Refining a nanobody against a Mariprofundus pentapeptide repeat protein

The target is a pentapeptide repeat-containing protein from Mariprofundus, or possibly one domain of it: MEDVTDNPLKKKICRLLQDGMVEEVNTLLAGRDVFSLAGANLRSANLQGLHANGIDFSNAYFRSANLKGLDMRSCTLEGASLHGAKIAGTYFPEELMPDEILLSVSHGTRLRYR

The starting design is a nanobody: QVQLQESGGGLVQAGGSLRLSCAASGRTSIPNLMGWYRQAPGKERELVATITSGGNTKYADSVRGRFTIARDNAKNTVYLQMNSLNPEDTAVYYCNAMLFDPRENLFNEYWGQGTQVTVSS

This is the structural model for those sequences.
Amino acid sequence: MEDVTDNPLKKKICRLLQDGMVEEVNTLLAGRDVFSLAGANLRSANLQGLHANGIDFSNAYFRSANLKGLDMRSCTLEGASLHGAKIAGTYFPEELMPDEILLSVSHGTRLRYR
Amino acid sequence: QVQLQESGGGLVQAGGSLRLSCAASGRTSIPNLMGWYRQAPGKERELVATITSGGNTKYADSVRGRFTIARDNAKNTVYLQMNSLNPEDTAVYYCNAMLFDPRENLFNEYWGQGTQVTVSS
């Protein structure tokens, strides 16, 4: 459950990611074990270089986003959509089957953990 | 390493047909996704068609009904049958493959060098 005191920071982080300000986000989230961006609209965002460790992206929208090379193994991605996302070299959580990921990229289906 | 070799491009009159082939070699595993993209001069690369190892296909709206993608998993080869070609189909066509690497738990992406398709009026 998202902490009410994190709502302003969540909005700031989402805006920064939408603007491609990944290094600023890395600085702002440094030292946190977890952080929720659940439901975030990250369509067309270039997320390359993001330190994504521990980020909750449940139900987030990654349409046409650039996820190349991201380490998302410790992320939560259930319910997220990857329609048209660039995923070469992206490390996904082991709970996501490769065919589920590719279906989401091709058709925008919501990711389901096995 | 996976290498992609395109063939079948060339010059054709409007209304004509071409069949592109792309063979994947190097690794023996079947690519999870193969497909075709194209890039016309001065334009960004765009999706044409993709096909999963299980046979699920996707097409760009501009080619639906005219192009057909198929694959032969035994040969690790994908084909693009292009019918009713028009001059707007003129572009360099690139083969693309996505392979899941279970040791690294990621998808590797591979591109061919491209094959020119030119449709004359």

Residues are numbered sequentially along each chain, not by an antibody scheme. Every structure and effect here is computed, and none has been confirmed by experiment.

The nanobody sits across a target loop and the helix after it. In CDR3, binder M98, L106 and E109 rest on loop residues I87, A88, G89 and Y91, and binder N105 hydrogen bonds to the backbone of target F92. Binder F100 lies on target P98, while binder F107 touches target I87, P98, I101 and L102 and shares a backbone hydrogen bond with G89. From CDR1 and CDR2, N32 meets target L102 and K58 reaches target S106. All replacements are in the binder, each made on the running best.

1. The first candidate, L33I, E104N and E109D, is predicted to be neutral. I33 and N104 sit more snugly against target L102 and Y91, and the shorter D109 still rests on target A88. Binder N105 adds hydrogen bonds to the target backbone, but binder K58 stops packing against target S106. These small shifts may cancel, and the starting design stays the running best.

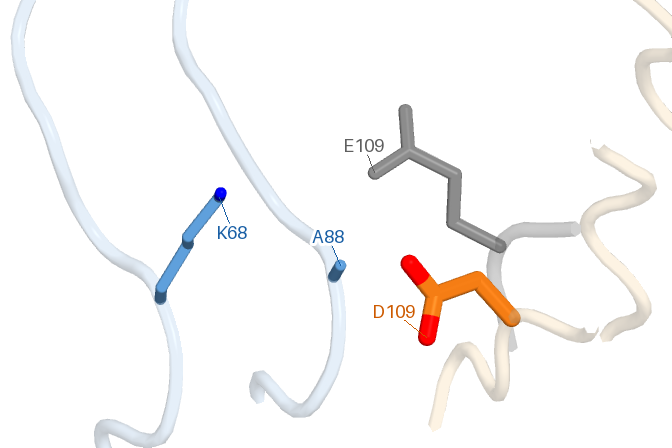
E109D near target K68 and A88, with the old side chain in gray, the new one in orange and target residues in blue. Each close-up shows one of several predicted models, with close polar atoms joined by dashes; the text counts only contacts that most of the models share.

2. Together, F100L, N105Y and L106F are predicted to weaken binding greatly. The original residues meet target P98, F92, G89 and Y91, but the candidate has no reliable placement on the target. Losing one ring and adding two along the loop could spoil the fit in several ways.

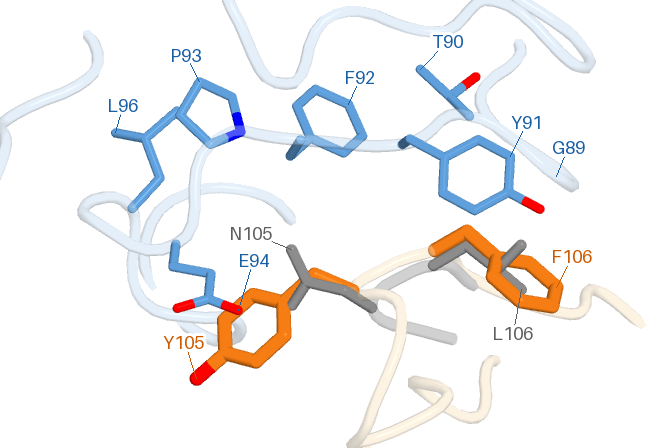
N105Y and L106F beside the target stretch from G89 to E94.

3. With F100I alone, computed binding goes down sharply. The phenylalanine lies against target P98, whereas the isoleucine version cannot be positioned with confidence. Aromatic faces stack well on proline, and a smaller, branched side chain is probably a poor substitute, however hydrophobic.

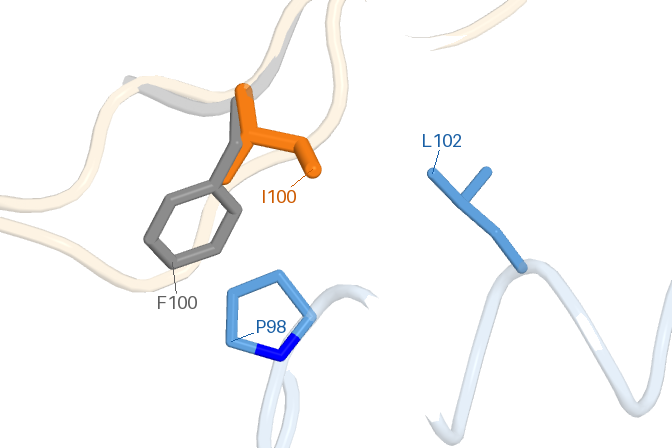
F100I with target P98 and L102.

4. F100W is predicted to be strongly beneficial. Tryptophan keeps the contact with target P98 and extends to F92 and I101, suggesting that this hydrophobic patch has room for a broader ring system. Binder E104 also settles on target Y91 and binder N105 pairs backbones with target F92, though binder N32 eases off target L102. This candidate becomes the running best.

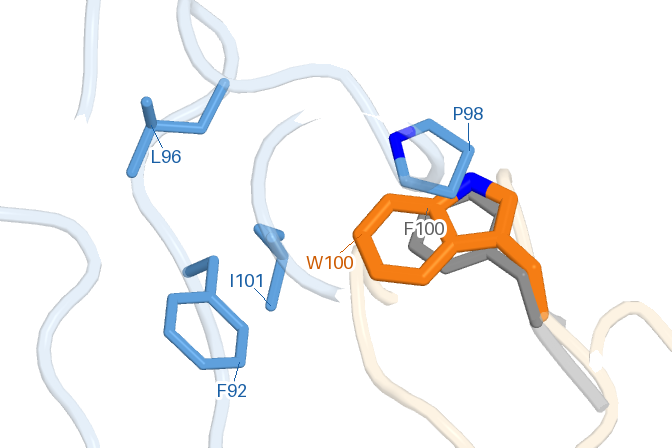
F100W among target F92, L96, P98 and I101.

5. The combination of L33I, L106I, F107Y and E109Q is a much poorer predicted binder. No dependable pose emerges to replace the old contacts with target loop and helix. One suspect is the tyrosine hydroxyl, introduced where F107 faces nonpolar target I87, P98, I101 and L102, but four simultaneous changes leave the cause open.

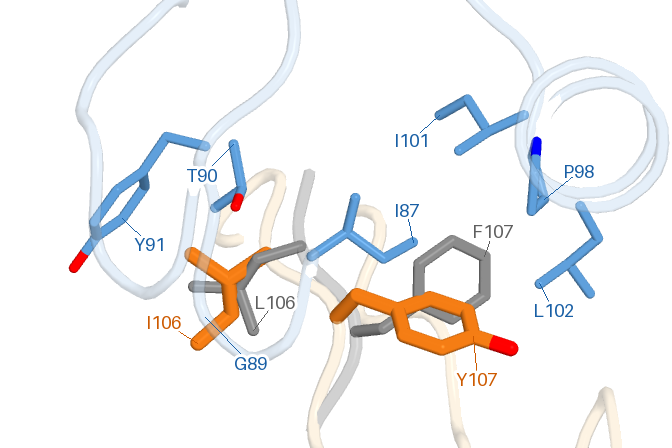
F107Y and L106I laid onto the earlier design's pose, near target I87, G89, Y91 and L102.

6. T57I, E104L and N105R are predicted to stabilize the complex. Position 57, previously without a steady contact, now hydrogen bonds through its backbone to target H107. L104 offers target Y91 a nonpolar partner in place of an acid. R105 keeps the backbone pairing with target F92, adds another hydrogen bond there and lies against target E94, whose charge may suit it. Those gains apparently outweigh the nearby positive charge of target R73 and a lost hydrogen bond from binder K58 to target S106. All three replacements enter the running best.

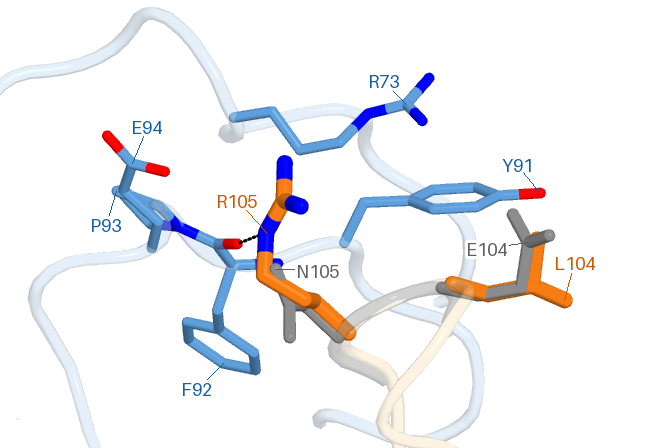
N105R and E104L with target R73, Y91, F92 and E94.

7. Computed binding falls steeply with N56S, I57A, K58Y and L104E. Positions 56 and 57 both lose their hydrogen bonds to target H107, and Y58 only grazes target S106, where lysine rested. E104 still meets target Y91, so the likelier problem is a loosened hold by CDR2 on the helix.

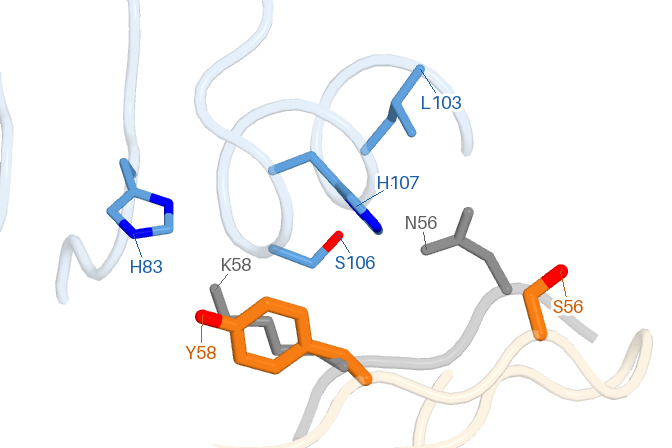
K58Y and N56S near target H83, L103, S106 and H107.

8. On its own, F107N is predicted to be highly deleterious. The phenylalanine bridges target I87 in the loop and P98, I101 and L102 in the helix, and with asparagine no convincing complex forms. A small polar amide presumably cannot fill that hydrophobic hollow.

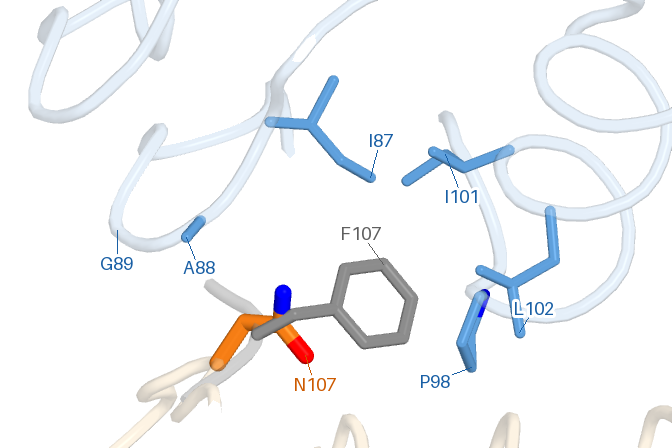
F107N laid onto the earlier design's pose, among target I87, P98, I101 and L102.

9. I57Q, K58Y and F107W are predicted to destabilize the complex substantially. Q57 retains the backbone bond to target H107, Y58 moves from target S106 to H83, and W107 keeps all of phenylalanine's contacts. However, binder W100 loses target F92 and I101, and binder L104 loses Y91. The larger ring at 107 may crowd its neighbors, although the CDR2 changes could contribute.

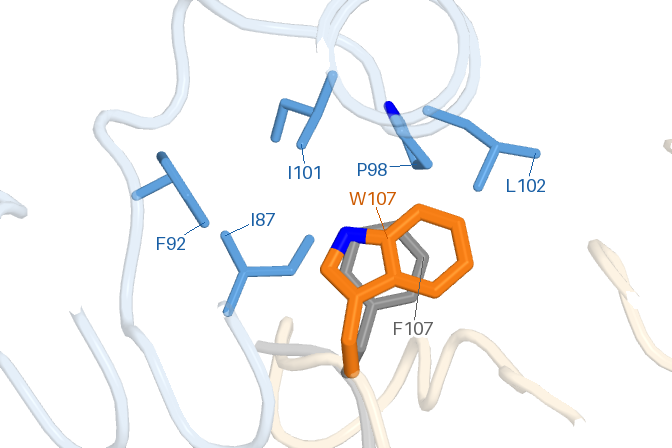
F107W with target I87, F92, P98, I101 and L102.

10. N32P, L104T, R105P and L106R make a far poorer predicted binder. P32 remains marginal, T104 stays on target Y91, and R106 even gains a hydrogen bond to that tyrosine. P105 keeps a backbone bond with target F92 but gives up arginine's other bond there and its contact with E94. Binder I57 and W100 also lose target H107 and F92 respectively. Proline's rigidity may distort CDR3, but it is not tested alone.

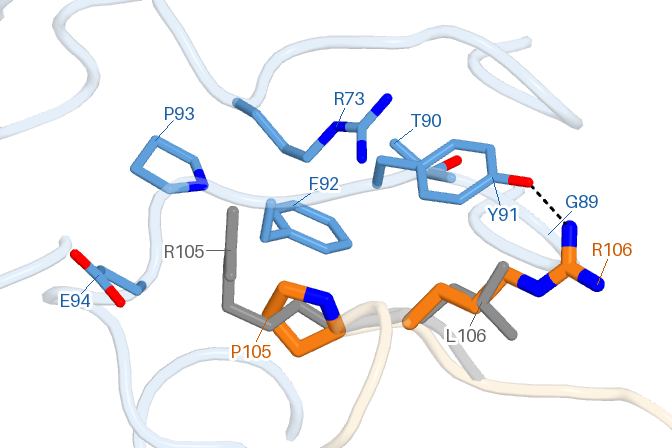
R105P and L106R along target G89 to E94, with target R73 also drawn.

11. The single replacement F107S is predicted to weaken binding severely. The nanobody adopts a different pose, in which serine merely brushes target L102 and the backbone bond to G89 is gone. As with asparagine, this suggests that the hydrophobic ring holds the binder in place.

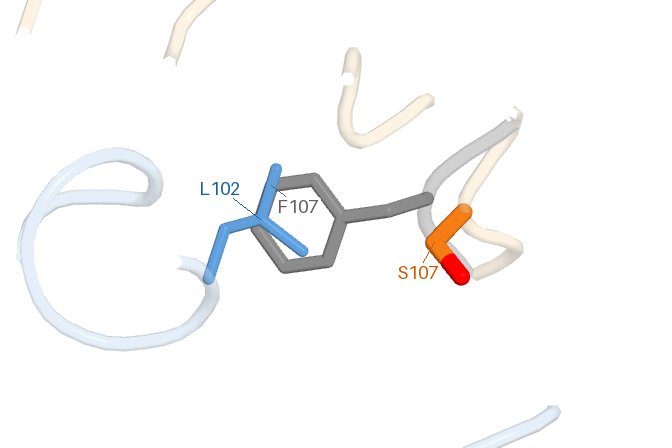
F107S near target L102, with the old binder laid onto the new pose.

12. Computed binding goes up with S53V, N56V, M98L and L106M. V56 trades a hydrogen bond to target H107 for nonpolar contact with L103, and the flexible M106 covers target G89 and Y91 as leucine did. Position 53 still has no steady contact, and L98 touches target I87 more lightly than methionine. The new hydrophobic pairing at 56 is a plausible reason, though none of the four is isolated. All are carried into the running best.

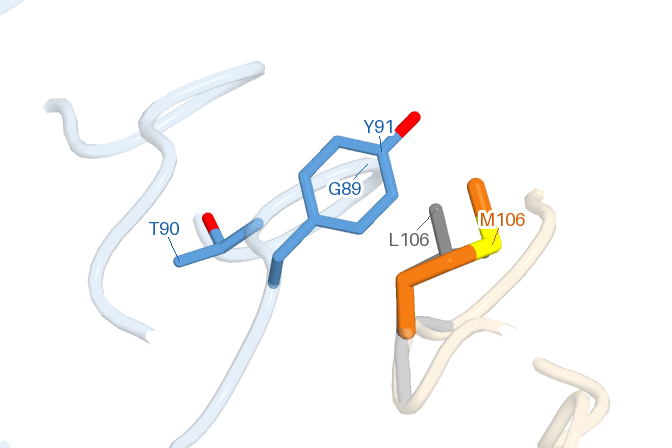
L106M against target G89, T90 and Y91.

13. K58H, L98P and F107Y are predicted to be very deleterious. In the running best, K58 hydrogen bonds to target H83 and F107 fills the hydrophobic hollow, but this candidate finds no trustworthy pose. Tyrosine at 107 is again a suspect, as is proline, which could disturb the backbone at the base of CDR3.

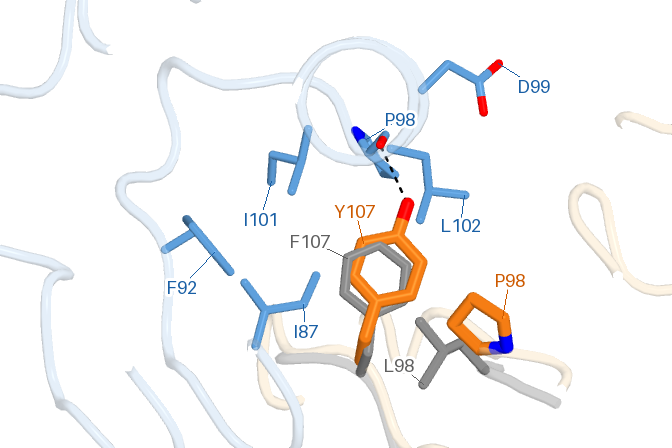
F107Y and L98P near target I87, P98, I101 and L102.

14. With L33F, V56T, L104N and R105N, computed binding drops a long way. F33 and N104 keep their partners, target L102 and Y91. T56 shifts from target L103 to H107, while N105 retains the backbone pairing with target F92 but loses the extra hydrogen bond and the contact with E94. Undoing these earlier gains probably accounts for some of the drop.

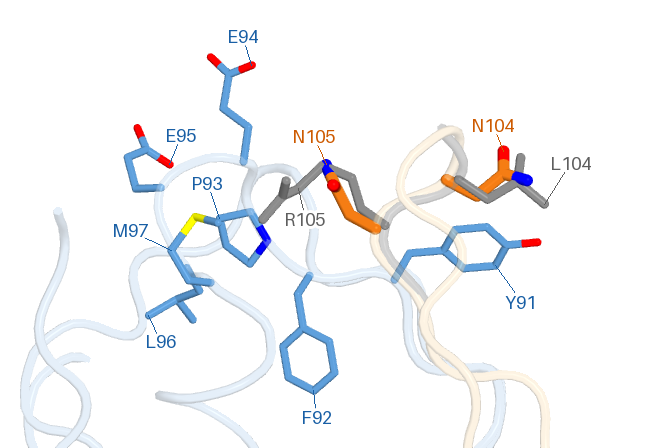
R105N and L104N beside the target stretch from Y91 to M97.

15. V56Y, K58R, F107M and E109N are predicted to destabilize the complex markedly. Y56 touches both target L103 and H107, and N109 stays on target A88. R58, however, loses lysine's hydrogen bond to target H83, and binder I57 loses its bond to target H107. M107 adds a backbone bond to target T90 but no longer reaches I101. A looser CDR2 and a less well filled hollow may both matter.

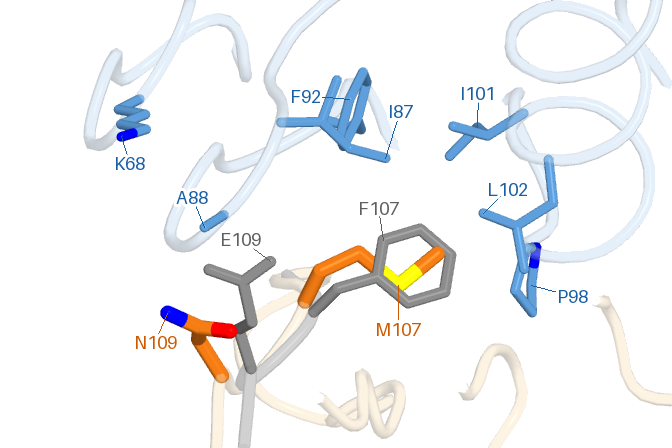
F107M and E109N with target K68, I87, A88, I101 and L102.

16. The candidate with N32G, F107N and E109L is a much poorer predicted binder. It has no credible pose, so the fate of the old contacts, including E109 on target A88, is unknown. F107N had this effect by itself earlier, so the result says little about the other two replacements.

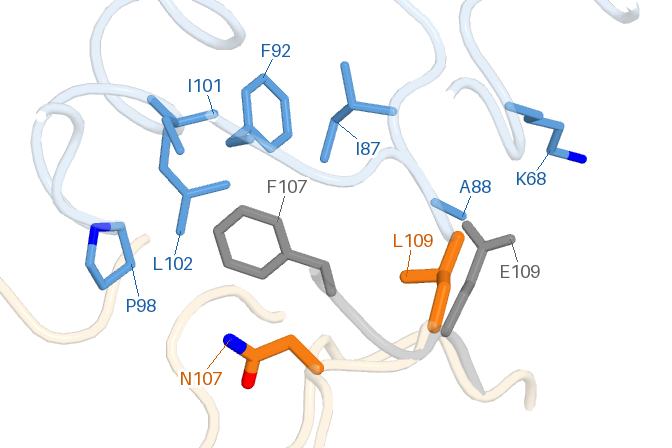
F107N and E109L laid onto the earlier design's pose, near target K68, I87, A88 and L102.

17. N32L, L33A, L98P and L104D are predicted to weaken binding considerably. L32 gains firmer contact with target P98 and L102, but the small A33 hardly reaches L102, and binder V56 comes off target L103. P98 of the binder only skims the target, and D104 remains on target Y91. Thinner coverage of the helix or strain from the proline could be responsible, but the contacts do not settle it.

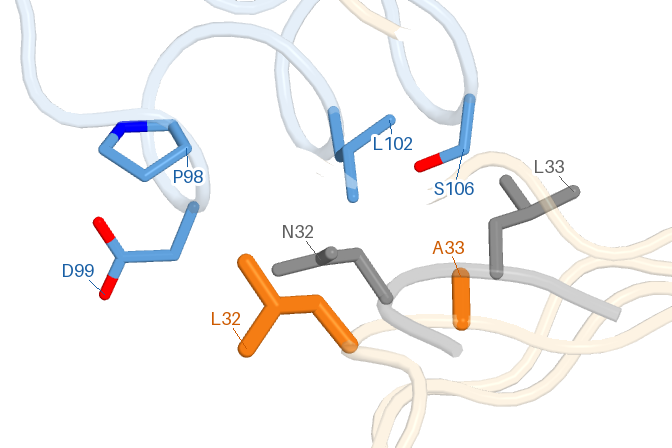
N32L and L33A near target P98, D99, L102 and S106.

The best design overall is candidate 12, a far better predicted binder than the start, with a confidently modelled interface. It carries S53V, N56V, T57I, M98L, F100W, E104L, N105R and L106M.

Its sequence is: QVQLQESGGGLVQAGGSLRLSCAASGRTSIPNLMGWYRQAPGKERELVATITVGGVIKYADSVRGRFTIARDNAKNTVYLQMNSLNPEDTAVYYCNALLWDPRLRMFNEYWGQGTQVTVSS

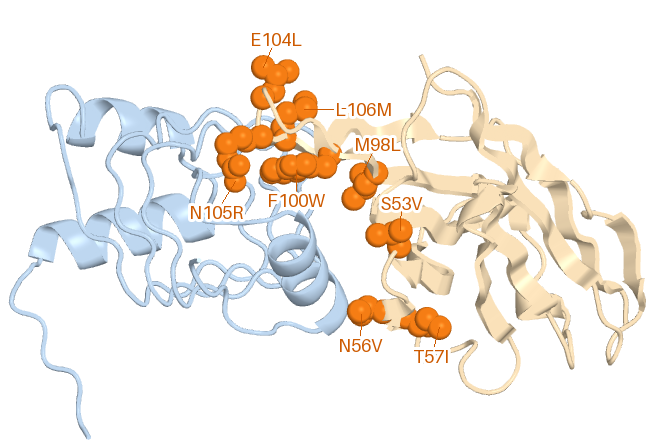
The whole final complex, with the target in pale blue, the binder in pale orange and side chains that differ from the start as orange spheres.

The predictions favor two aromatic anchors in CDR3, the only positions tested singly. Binder 100 does best with tryptophan spread over target F92, P98 and I101. Binder 107 does best with phenylalanine between target I87, P98, I101 and L102, its backbone bonded to G89. They disfavor a branched aliphatic residue at 100 and small polar ones at 107, and no candidate with tyrosine, tryptophan or methionine at 107 fares well.

The remaining preferences come from grouped replacements and are less certain. Along the target loop, the predictions favor nonpolar binder residues at 104 and 106 against Y91, and arginine at 105 reaching F92 and E94. Along the helix, they favor binder L33 on target L102, V56 on L103, a backbone bond from position 57 to H107, and K58 spanning H83 and S106. Prolines at binder 98 or 105, and changes that loosen CDR2 from the helix, appear only in much poorer predicted binders and are best avoided.